# Mutating an antibody against a bacterial DUF4258 protein

The target is a bacterial DUF4258 domain-containing protein: MNFIISAHAMQRSTERGIPREMIEEILSNPDKIIDDESGEDGQKVYQSLFTFSNEKTYLVQVFVNVSSEPLVVKTTYRTSKLNKYYES

The starting binder is an antibody Fv: VH: EVQLVESGGGLVKPGGSLRLSCAASGFTFSDYWMHWVRQTPEKRLEWVATISRDGSSTYFPDSVKGRFTISRDNAKNSLYLQMNSLRAEDTAVYYCARIYFRRDKPLIFKLDVWGQGTTVTVSS VL: DIVMTQTPLSLSVTPGQPASISCKSSQRLGDDDLGTYLNWYLQKPGQSPQLLIYYVSNRYSGVPDRFSGSGSGTDFTLKISRVEAEDVGVYYCMQDLQYPYTFGGGTKVEIK

Modelled complex:
Amino acid sequence: MNFIISAHAMQRSTERGIPREMIEEILSNPDKIIDDESGEDGQKVYQSLFTFSNEKTYLVQVFVNVSSEPLVVKTTYRTSKLNKYYES
Amino acid sequence: EVQLVESGGGLVKPGGSLRLSCAASGFTFSDYWMHWVRQTPEKRLEWVATISRDGSSTYFPDSVKGRFTISRDNAKNSLYLQMNSLRAEDTAVYYCARIYFRRDKPLIFKLDVWGQGTTVTVSS
Amino acid sequence: DIVMTQTPLSLSVTPGQPASISCKSSQRLGDDDLGTYLNWYLQKPGQSPQLLIYYVSNRYSGVPDRFSGSGSGTDFTLKISRVEAEDVGVYYCMQDLQYPYTFGGGTKVEIK
């Protein structure tokens, strides 16, 4: 999967424990794709559940502008608050 | 049995080119990201290249970027490293390695199987 | 780049005695909740490296329980509770949080 991410955004993703390979896996095979809360066209959130080394499951989200070719990754986020995933 | 077998190493002059191959067997090759890692004569390990499952994404350290190209042929279970503009510091044993990925248990994204290596010597 | 510093450079160990290897990284290797991206490899004489420990403390399949990993932040340790002849080789720590992936310089373990 081809995408663009700025060095600054990639560094923040790394600091959150989300390496580039994980972003690639989410973009290639997401569990869900939902609209970004911004409501803007072409703004999507690619979502996947991962169970990590502490055996706890997290929602990992990749915020993407899909109007571009290649895709533009704006930011990434992880959360243990899974209610939004199941409710959306 | 999971196996990776590298080939194509040899002696080459500085500025020369060489193509390494890695033959995979015993697993579904197309499900795995692949790496090349080299071991210098001083026994230091250095990551050299990464390729995604379908070959659409590749990554390199600055030391080889622009000189090395990684590719794969999933129909032939084969991984390749094209090395151009070789330098003395590229002398090493080159290993291919796969990244084991397991998503629905404790996440594993680790180099779990390495080949036996092929030796590249760059010297006048 | 994340620098990985191993100590000692070599160990000579009496069979049955413990061994301890230190690895220090120049920055944090992730988050304790998600995982800390610190791995250990063993290269036995004449062989390629093999995965030993991943995410600081998880033993890879088939690795004996005399091997244990620990640490947090930037300081990590590999311990062998009772060194056996088959444990001889060079041990490497490695981070795979971010490119370029980097290895420690290695610790050679020998039997005296």
């Amino acid at each position: 999967m081809n995408f663009i991410i700025s060095a600054h955004a990639m560094q923040r993703s790394t600091e959150r424990g989300i390496p580039r390979e994980m972003i690639e896996e989410i973009l290639s095979n997401p569990d869900k794709i939902i609209d970004d809360e911004s409501g803007e066209d072409g703004q999507k959130v690619y979502q996947s559940l991962f169970t990590f080394s502490n055996e706890k499951t997290y929602l990992v989200q990749v915020f993407v502008n899909v109007s571009s070719e290649p895709l533009v990754v704006k930011t990434t986020y992880r959360t243990s608050k899974l209610n939004k995933y199941y409710e959306s | 049995e999971v196996q990776l077998v590298e080939s194509g190493g040899g002696l080459v002059k500085p500025g020369g080119s060489l193509r390494l191959s890695c033959a995979a067997s015993g697993f579904t090759f197309s499900d795995y990201w692949m790496h090349w890692v080299r071991q210098t004569p001083e026994k230091r390990l250095e990551w050299v290249a990464t390729i995604s499952r379908d070959g659409s994404s590749t990554y390199f350290p600055d030391s080889v970027k622009g000189r090395f190209t990684i590719s794969r042929d999933n129909a032939k279970n084969s991984l390749y490293l094209q090395m151009n503009s070789l330098r003395a510091e590229d002398t090493a044993v080159y290993y291919c390695a796969r990244i084991y990925f397991r998503r629905d248990k404790p996440l594993i994204f680790k180099l779990d199987v390495w080949g036996q290596g092929t030796t590249v010597t760059v010297s006048s | 780049d994340i620098v990985m510093t191993q100590t000692p450079l070599s160990l000579s160990v009496t069979p049955g005695q413990p061994a301890s290897i230190s690895c220090k990284s120049s920055q944090r290797l992730g988050d304790d909740d998600l995982g800390t991206y610190l791995n250990w490899y063993l290269q036995k004489p004449g062989q390629s490296p093999q995965l030993l420990i991943y995410y600081v403390s998880n033993r890879y399949s088939g690795v004996p329980d005399r091997f244990s990993g620990s640490g947090s932040g930037t300081d990590f340790t590999l311990k062998i509770s009772r060194v056996e002849a088959e444990d001889v080789g060079v041990y490497y720590c490695m981070q795979d949080l971010q490119y370029p992936y980097t290895f420690g310089g290695g610790t050679k373990v020998e039997i005296k």

Numbering runs sequentially along each chain, and antibody residues are marked VH or VL.

The site includes a helical stretch where target E21, E24 and E25 meet aromatic and polar antibody side chains. CDR-H3 lies against the target strand carrying F50, T51 and F52, while CDR-L1 reaches target G17, P19, N54, Y58 and R78.

No experiments stand behind these structures or binding outcomes; all are predictions. Each candidate is built on the best design so far, the current lead, and compared with it.

## VH K to L at position 105

VH K105, in CDR-H3, only grazes target T51. The predicted outcome of leucine here is no real change in binding. Leucine grazes the same residue, suggesting that neither side chain contributes much, and VH L107 loses its contact with target F52. The lysine stays.

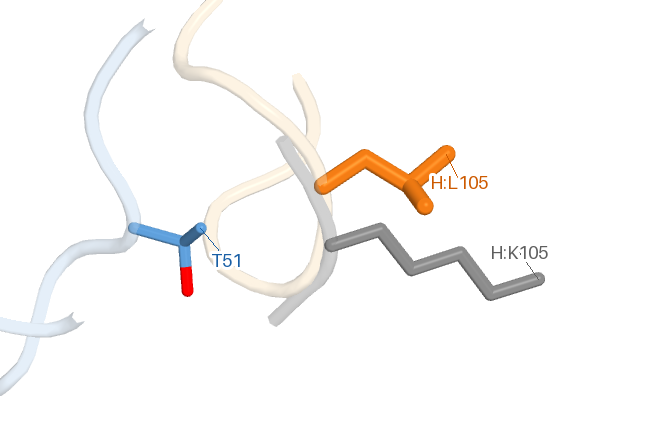
VH K to L at position 105 beside target T51, with the old side chain gray, the new one orange and the target blue. Dashes in these pictures mark polar contacts in a single prediction; the text counts only contacts that most of the models share.

## VL Q to Y at position 98

VL Q98, in CDR-L3, rests against target T14. The tyrosine substitution is neutral with respect to predicted affinity and is not kept. The ring finds the same partner, apparently adding little. Elsewhere, VL L97 gains contact with target P19, while VH L107 loses target F52.

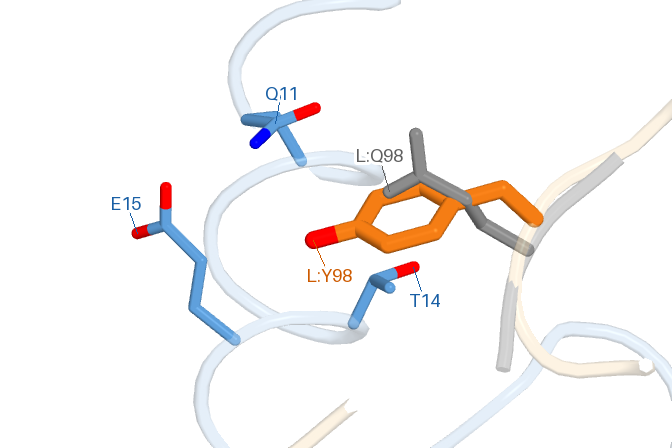
VL Q to Y at position 98, with target Q11, T14 and E15.

## VH R to Y at position 53 and D to T at position 104

VH R53, in CDR-H2, forms a salt bridge with target E25, and VH D104, in CDR-H3, brushes target T51. Honestly, this double mutant looks like a large step backward in predicted binding. It has no reliable modelled placement on the target, so contacts cannot explain the loss, and neither mutation can be blamed alone. Both are dropped.

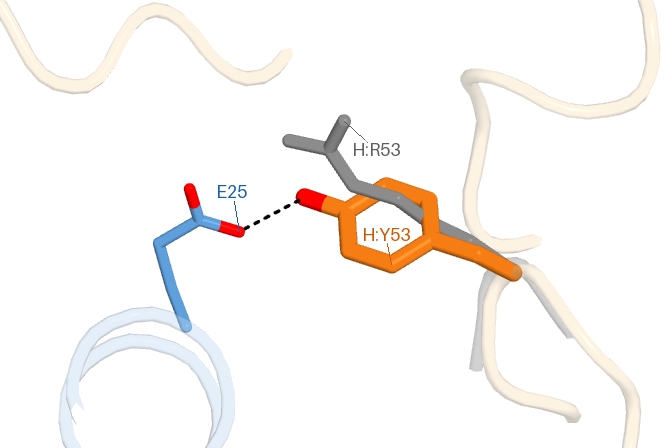
VH R to Y at position 53, with target E25.

## VL Y to D at position 101

VL Y101, in CDR-L3, hydrogen-bonds to target E21. Aspartate appears detrimental to predicted binding, so the current lead stands. The bound arrangement is uncertain, but replacing a hydrogen-bond donor with a short, negative side chain beside a glutamate plausibly turns attraction into repulsion.

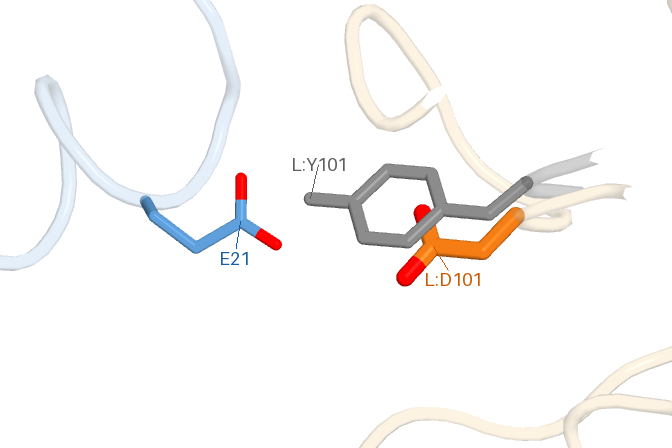
VL Y to D at position 101, with target E21.

## VH R to G at position 53 and VL Y to I at position 55

VH R53 pairs with target E25, while VL Y55, in CDR-L2, lies against target S53. Together, these mutations are expected to leave the antibody binding far less tightly, and both are discarded. No dependable complex emerges. Glycine might loosen its loop, or isoleucine might fit poorly where the ring sits, but the effects cannot be separated.

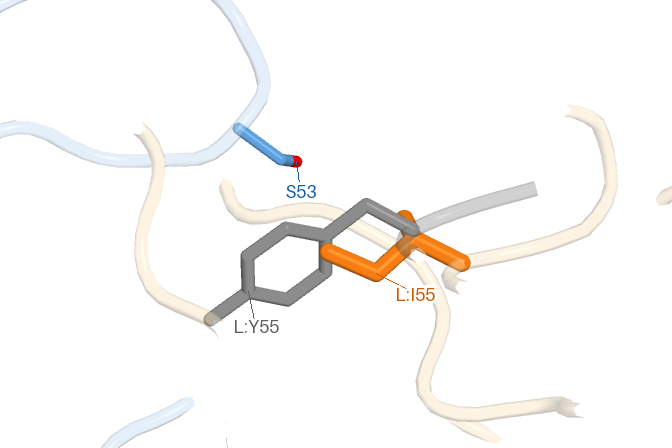
VL Y to I at position 55, with target S53.

## VL L to I at position 34

VL L34, in CDR-L1, sits against target Y58 and R78. The computed outcome of isoleucine is a gain in binding, and this candidate becomes the current lead.

Isoleucine keeps both partners, adds target F52 and hydrogen-bonds through its backbone to target S53. VL L97 also gains target G17, though VH F101 loses target F50. Branching closer to the backbone may seat the loop better while preserving its hydrophobic character.

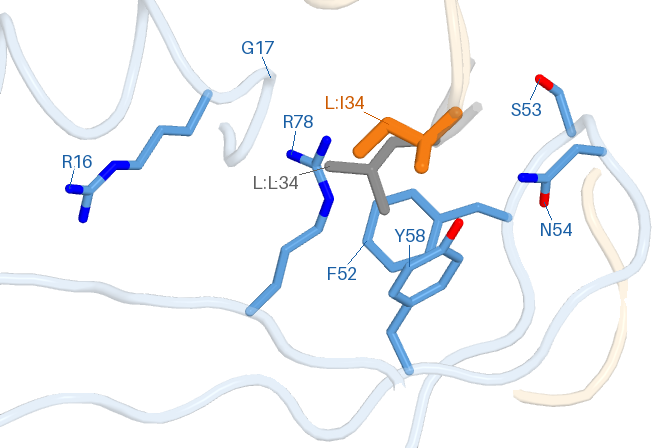
VL L to I at position 34, with target residues including F52, S53, Y58 and R78.

## VL G to N at position 35

Next door, VL G35 makes only glancing contact with target S53. The asparagine substitution enhances predicted affinity and is carried forward. Asparagine lies against target F52 and hydrogen-bonds to both the backbone and side chain of target S53. Its amide probably supplies polar partners that glycine cannot.

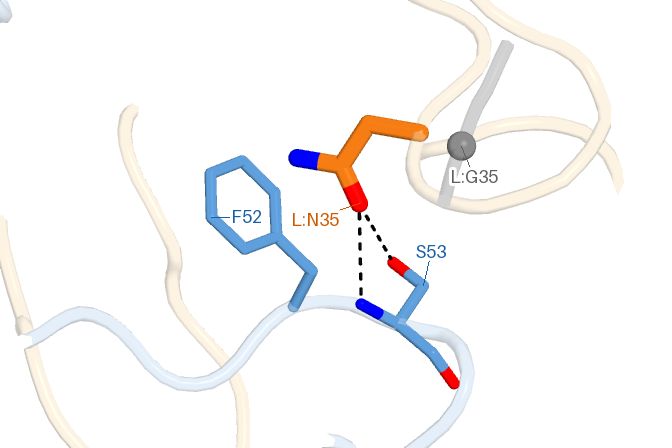
VL G to N at position 35, with target F52 and S53.

## VH R to S at position 103 and VL Y to Q at position 99

VH R103, in CDR-H3, forms a salt bridge with target D31 and leans on target F50. VL Y99, in CDR-L3, contacts target R20 and hydrogen-bonds to target E21. In the prediction, this mutant looks like a major step backward and is set aside. It cannot be placed with confidence. Losing large side chains on separate patches may be too costly, though each one's share is unknown.

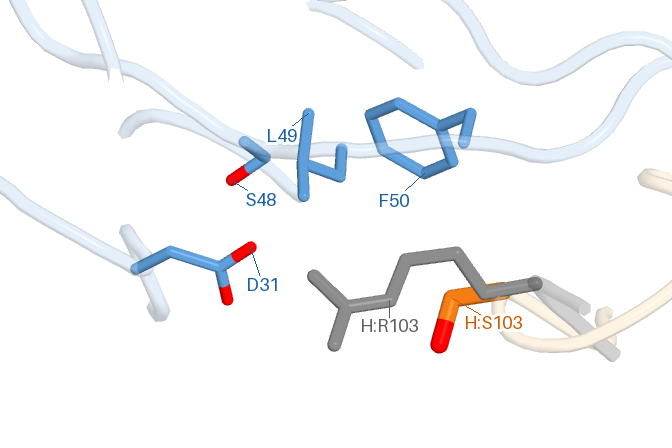
VH R to S at position 103, with target D31, S48, L49 and F50.

## VH P to A at position 106

VH P106, in CDR-H3, skims target T51, F52 and S53. Alanine appears inconsequential for modelled binding and is not adopted. It skims only target T51, while VH F109 gains contact with target E25. The loop seems not to depend on proline's rigidity.

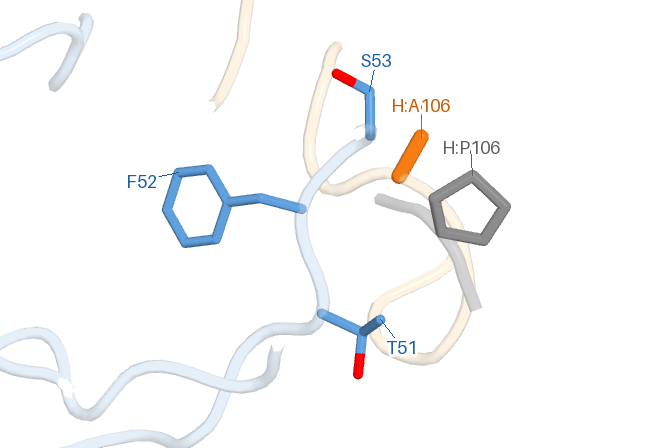
VH P to A at position 106, with target T51, F52 and S53.

## VL L to N at position 97

VL L97, in CDR-L3, nestles against target T14. Asparagine is predicted to leave the antibody binding less tightly, so leucine stays. The new residue scarcely reaches target T14 and P19. Lost hydrophobic packing probably outweighs the contacts gained elsewhere, between VH S57 and the target M1 backbone and between VL Y99 and target E21.

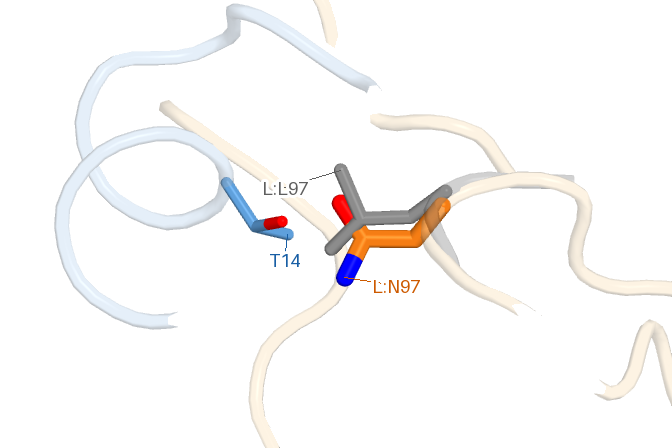
VL L to N at position 97, with target T14.

## VH I to L at position 99

VH I99, in CDR-H3, has no consistent contact with the target. The predicted outcome of leucine is a gain in binding, making this the current lead.

Leucine itself only brushes target E21. However, VH R103 gains a backbone hydrogen bond with target T51, and VH F109 settles against target M22 and E25. The benefit may therefore be indirect, through the shape of the loop.

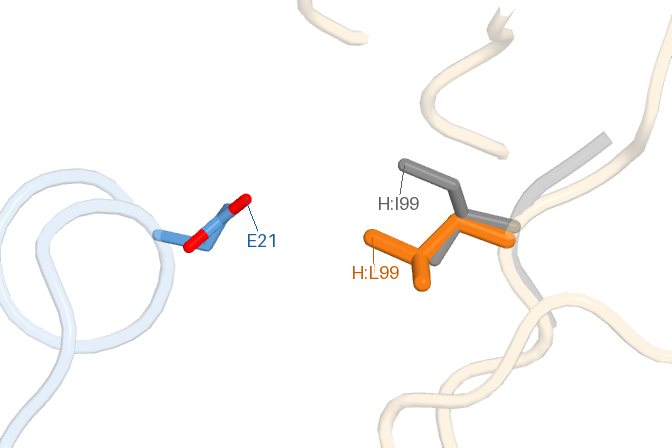
VH I to L at position 99, with target E21.

## VH Y to F at position 59 and L to D at position 107

VH Y59, in CDR-H2, contacts target R20 and E24 and hydrogen-bonds to the latter. VH L107, in CDR-H3, covers target F50 and F52 and pairs its backbone with target T51. The double substitution reduces computed affinity and is dropped.

Phenylalanine keeps the packing but loses the hydrogen bond. Aspartate engages target T51 more fully but abandons both aromatic rings. Backbone hydrogen bonds shift too: VH R103 loses target T51, and VL I34 gains target N54. The missing hydroxyl, the charge beside a hydrophobic patch, or both could be responsible.

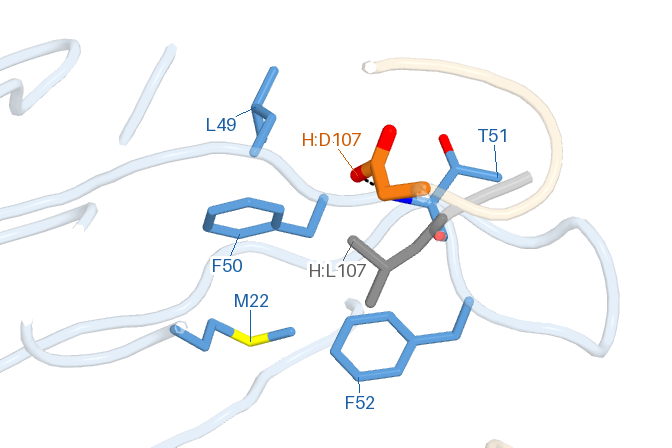
VH L to D at position 107, with target M22, L49, F50, T51 and F52.

## VL Q to Y at position 98, revisited

In the current lead, VL Q98 only grazes target T14. Honestly, the tyrosine mutant again looks like a wash in predicted binding, and glutamine stays. The ring contacts target T14 more fully and VL L97 gains target P19, but VL D31 loses its salt bridge with target R78. These changes may cancel out.

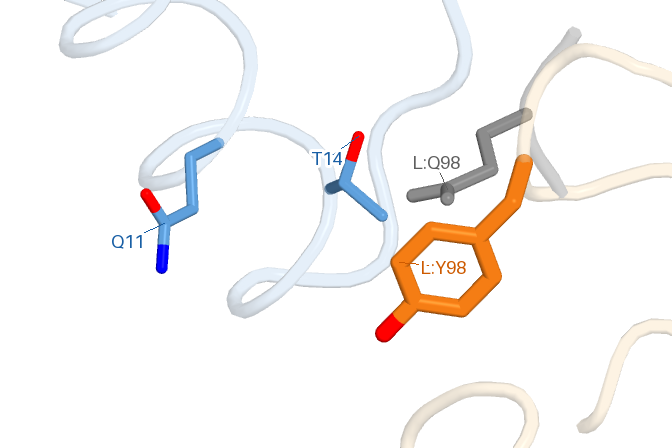
VL Q to Y at position 98, with target Q11 and T14.

## VH S to Y at position 56 and VL D to N at position 96

VH S56, in CDR-H2, makes no lasting target contact, and VL D96, in CDR-L3, lightly touches target P19. The pair appears beneficial to predicted binding, and both join the current lead.

Neither new residue adds direct contacts. Instead, VH F101 gains target E21 and M22, and VH K105 gains target T51. Meanwhile, VH F109 loses target M22 and E25, and VH R103 loses its backbone bond to target T51. Removing a negative charge near an acidic helix might help, but the contacts give no clear explanation, and neither mutation earns the credit alone.

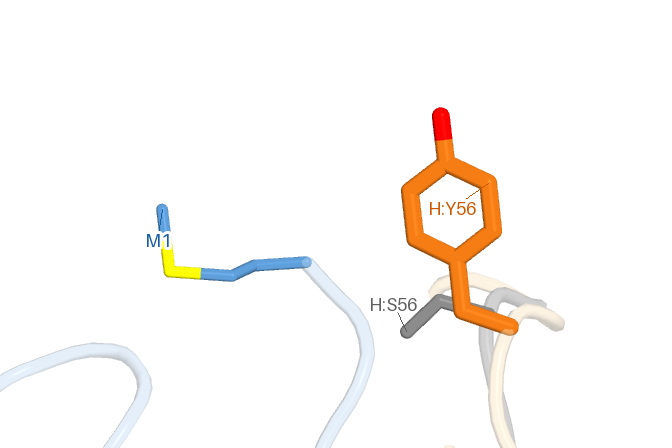
VH S to Y at position 56, with target M1.

## VH R to Q at position 53

VH R53 still forms its salt bridge with target E25. Glutamine is expected to leave the antibody binding about as tightly, so the current lead is unchanged.

Glutamine hardly reaches target E25, while VH Y56 gains packing and a hydrogen bond with target N2, which may compensate. The salt bridge seems dispensable in this background, which cautions against blaming it alone for the earlier paired losses.

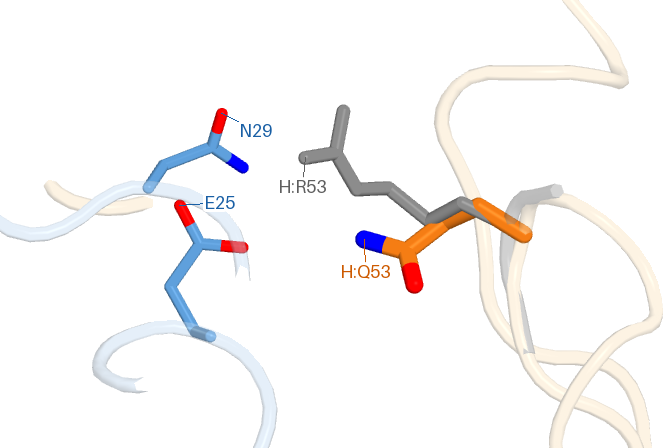
VH R to Q at position 53, with target E25 and N29.

## The final design

The best design carries VL L to I at position 34, G to N at position 35 and D to N at position 96, plus VH S to Y at position 56 and I to L at position 99. It is predicted to bind far better than the start, with a confidently modelled interface.

Its sequence is: VH: EVQLVESGGGLVKPGGSLRLSCAASGFTFSDYWMHWVRQTPEKRLEWVATISRDGYSTYFPDSVKGRFTISRDNAKNSLYLQMNSLRAEDTAVYYCARLYFRRDKPLIFKLDVWGQGTTVTVSS VL: DIVMTQTPLSLSVTPGQPASISCKSSQRLGDDDINTYLNWYLQKPGQSPQLLIYYVSNRYSGVPDRFSGSGSGTDFTLKISRVEAEDVGVYYCMQNLQYPYTFGGGTKVEIK

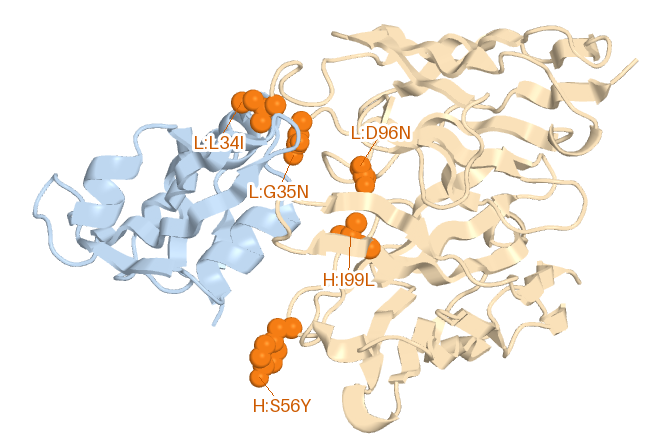
The final complex, with the target pale blue, the binder pale orange and side chains that differ from the start as orange spheres.

## What this target wants

Around target F50, F52 and S53, the predictions favor hydrophobic packing edged with hydrogen bonds. Isoleucine at VL 34 and asparagine at VL 35 have the clearest support, since each helps as a single mutation. Leucine at VH 107 covers the target's rings, and arginine at VH 103 reaches target D31, though both are tested only in paired changes.

At the acidic helix, the favored designs offer rings that also donate hydrogen bonds: VL Y99 and Y101 to target E21, and VH Y59 to target E24. Leucine is preferred at VL 97, against target T14, and at VH 99, where it may shape CDR-H3. VH Y56 and VL N96 are supported as a pair.

The predictions argue against a negative charge facing target E21 or a small polar replacement at VL 97. Less directly, they discourage an acid beside target F50 and F52, and changing VH R53 together with VH D104 or VL Y55. VH 53, 105 and 106 and VL 98 tolerate the single mutations tried, with no predicted gain.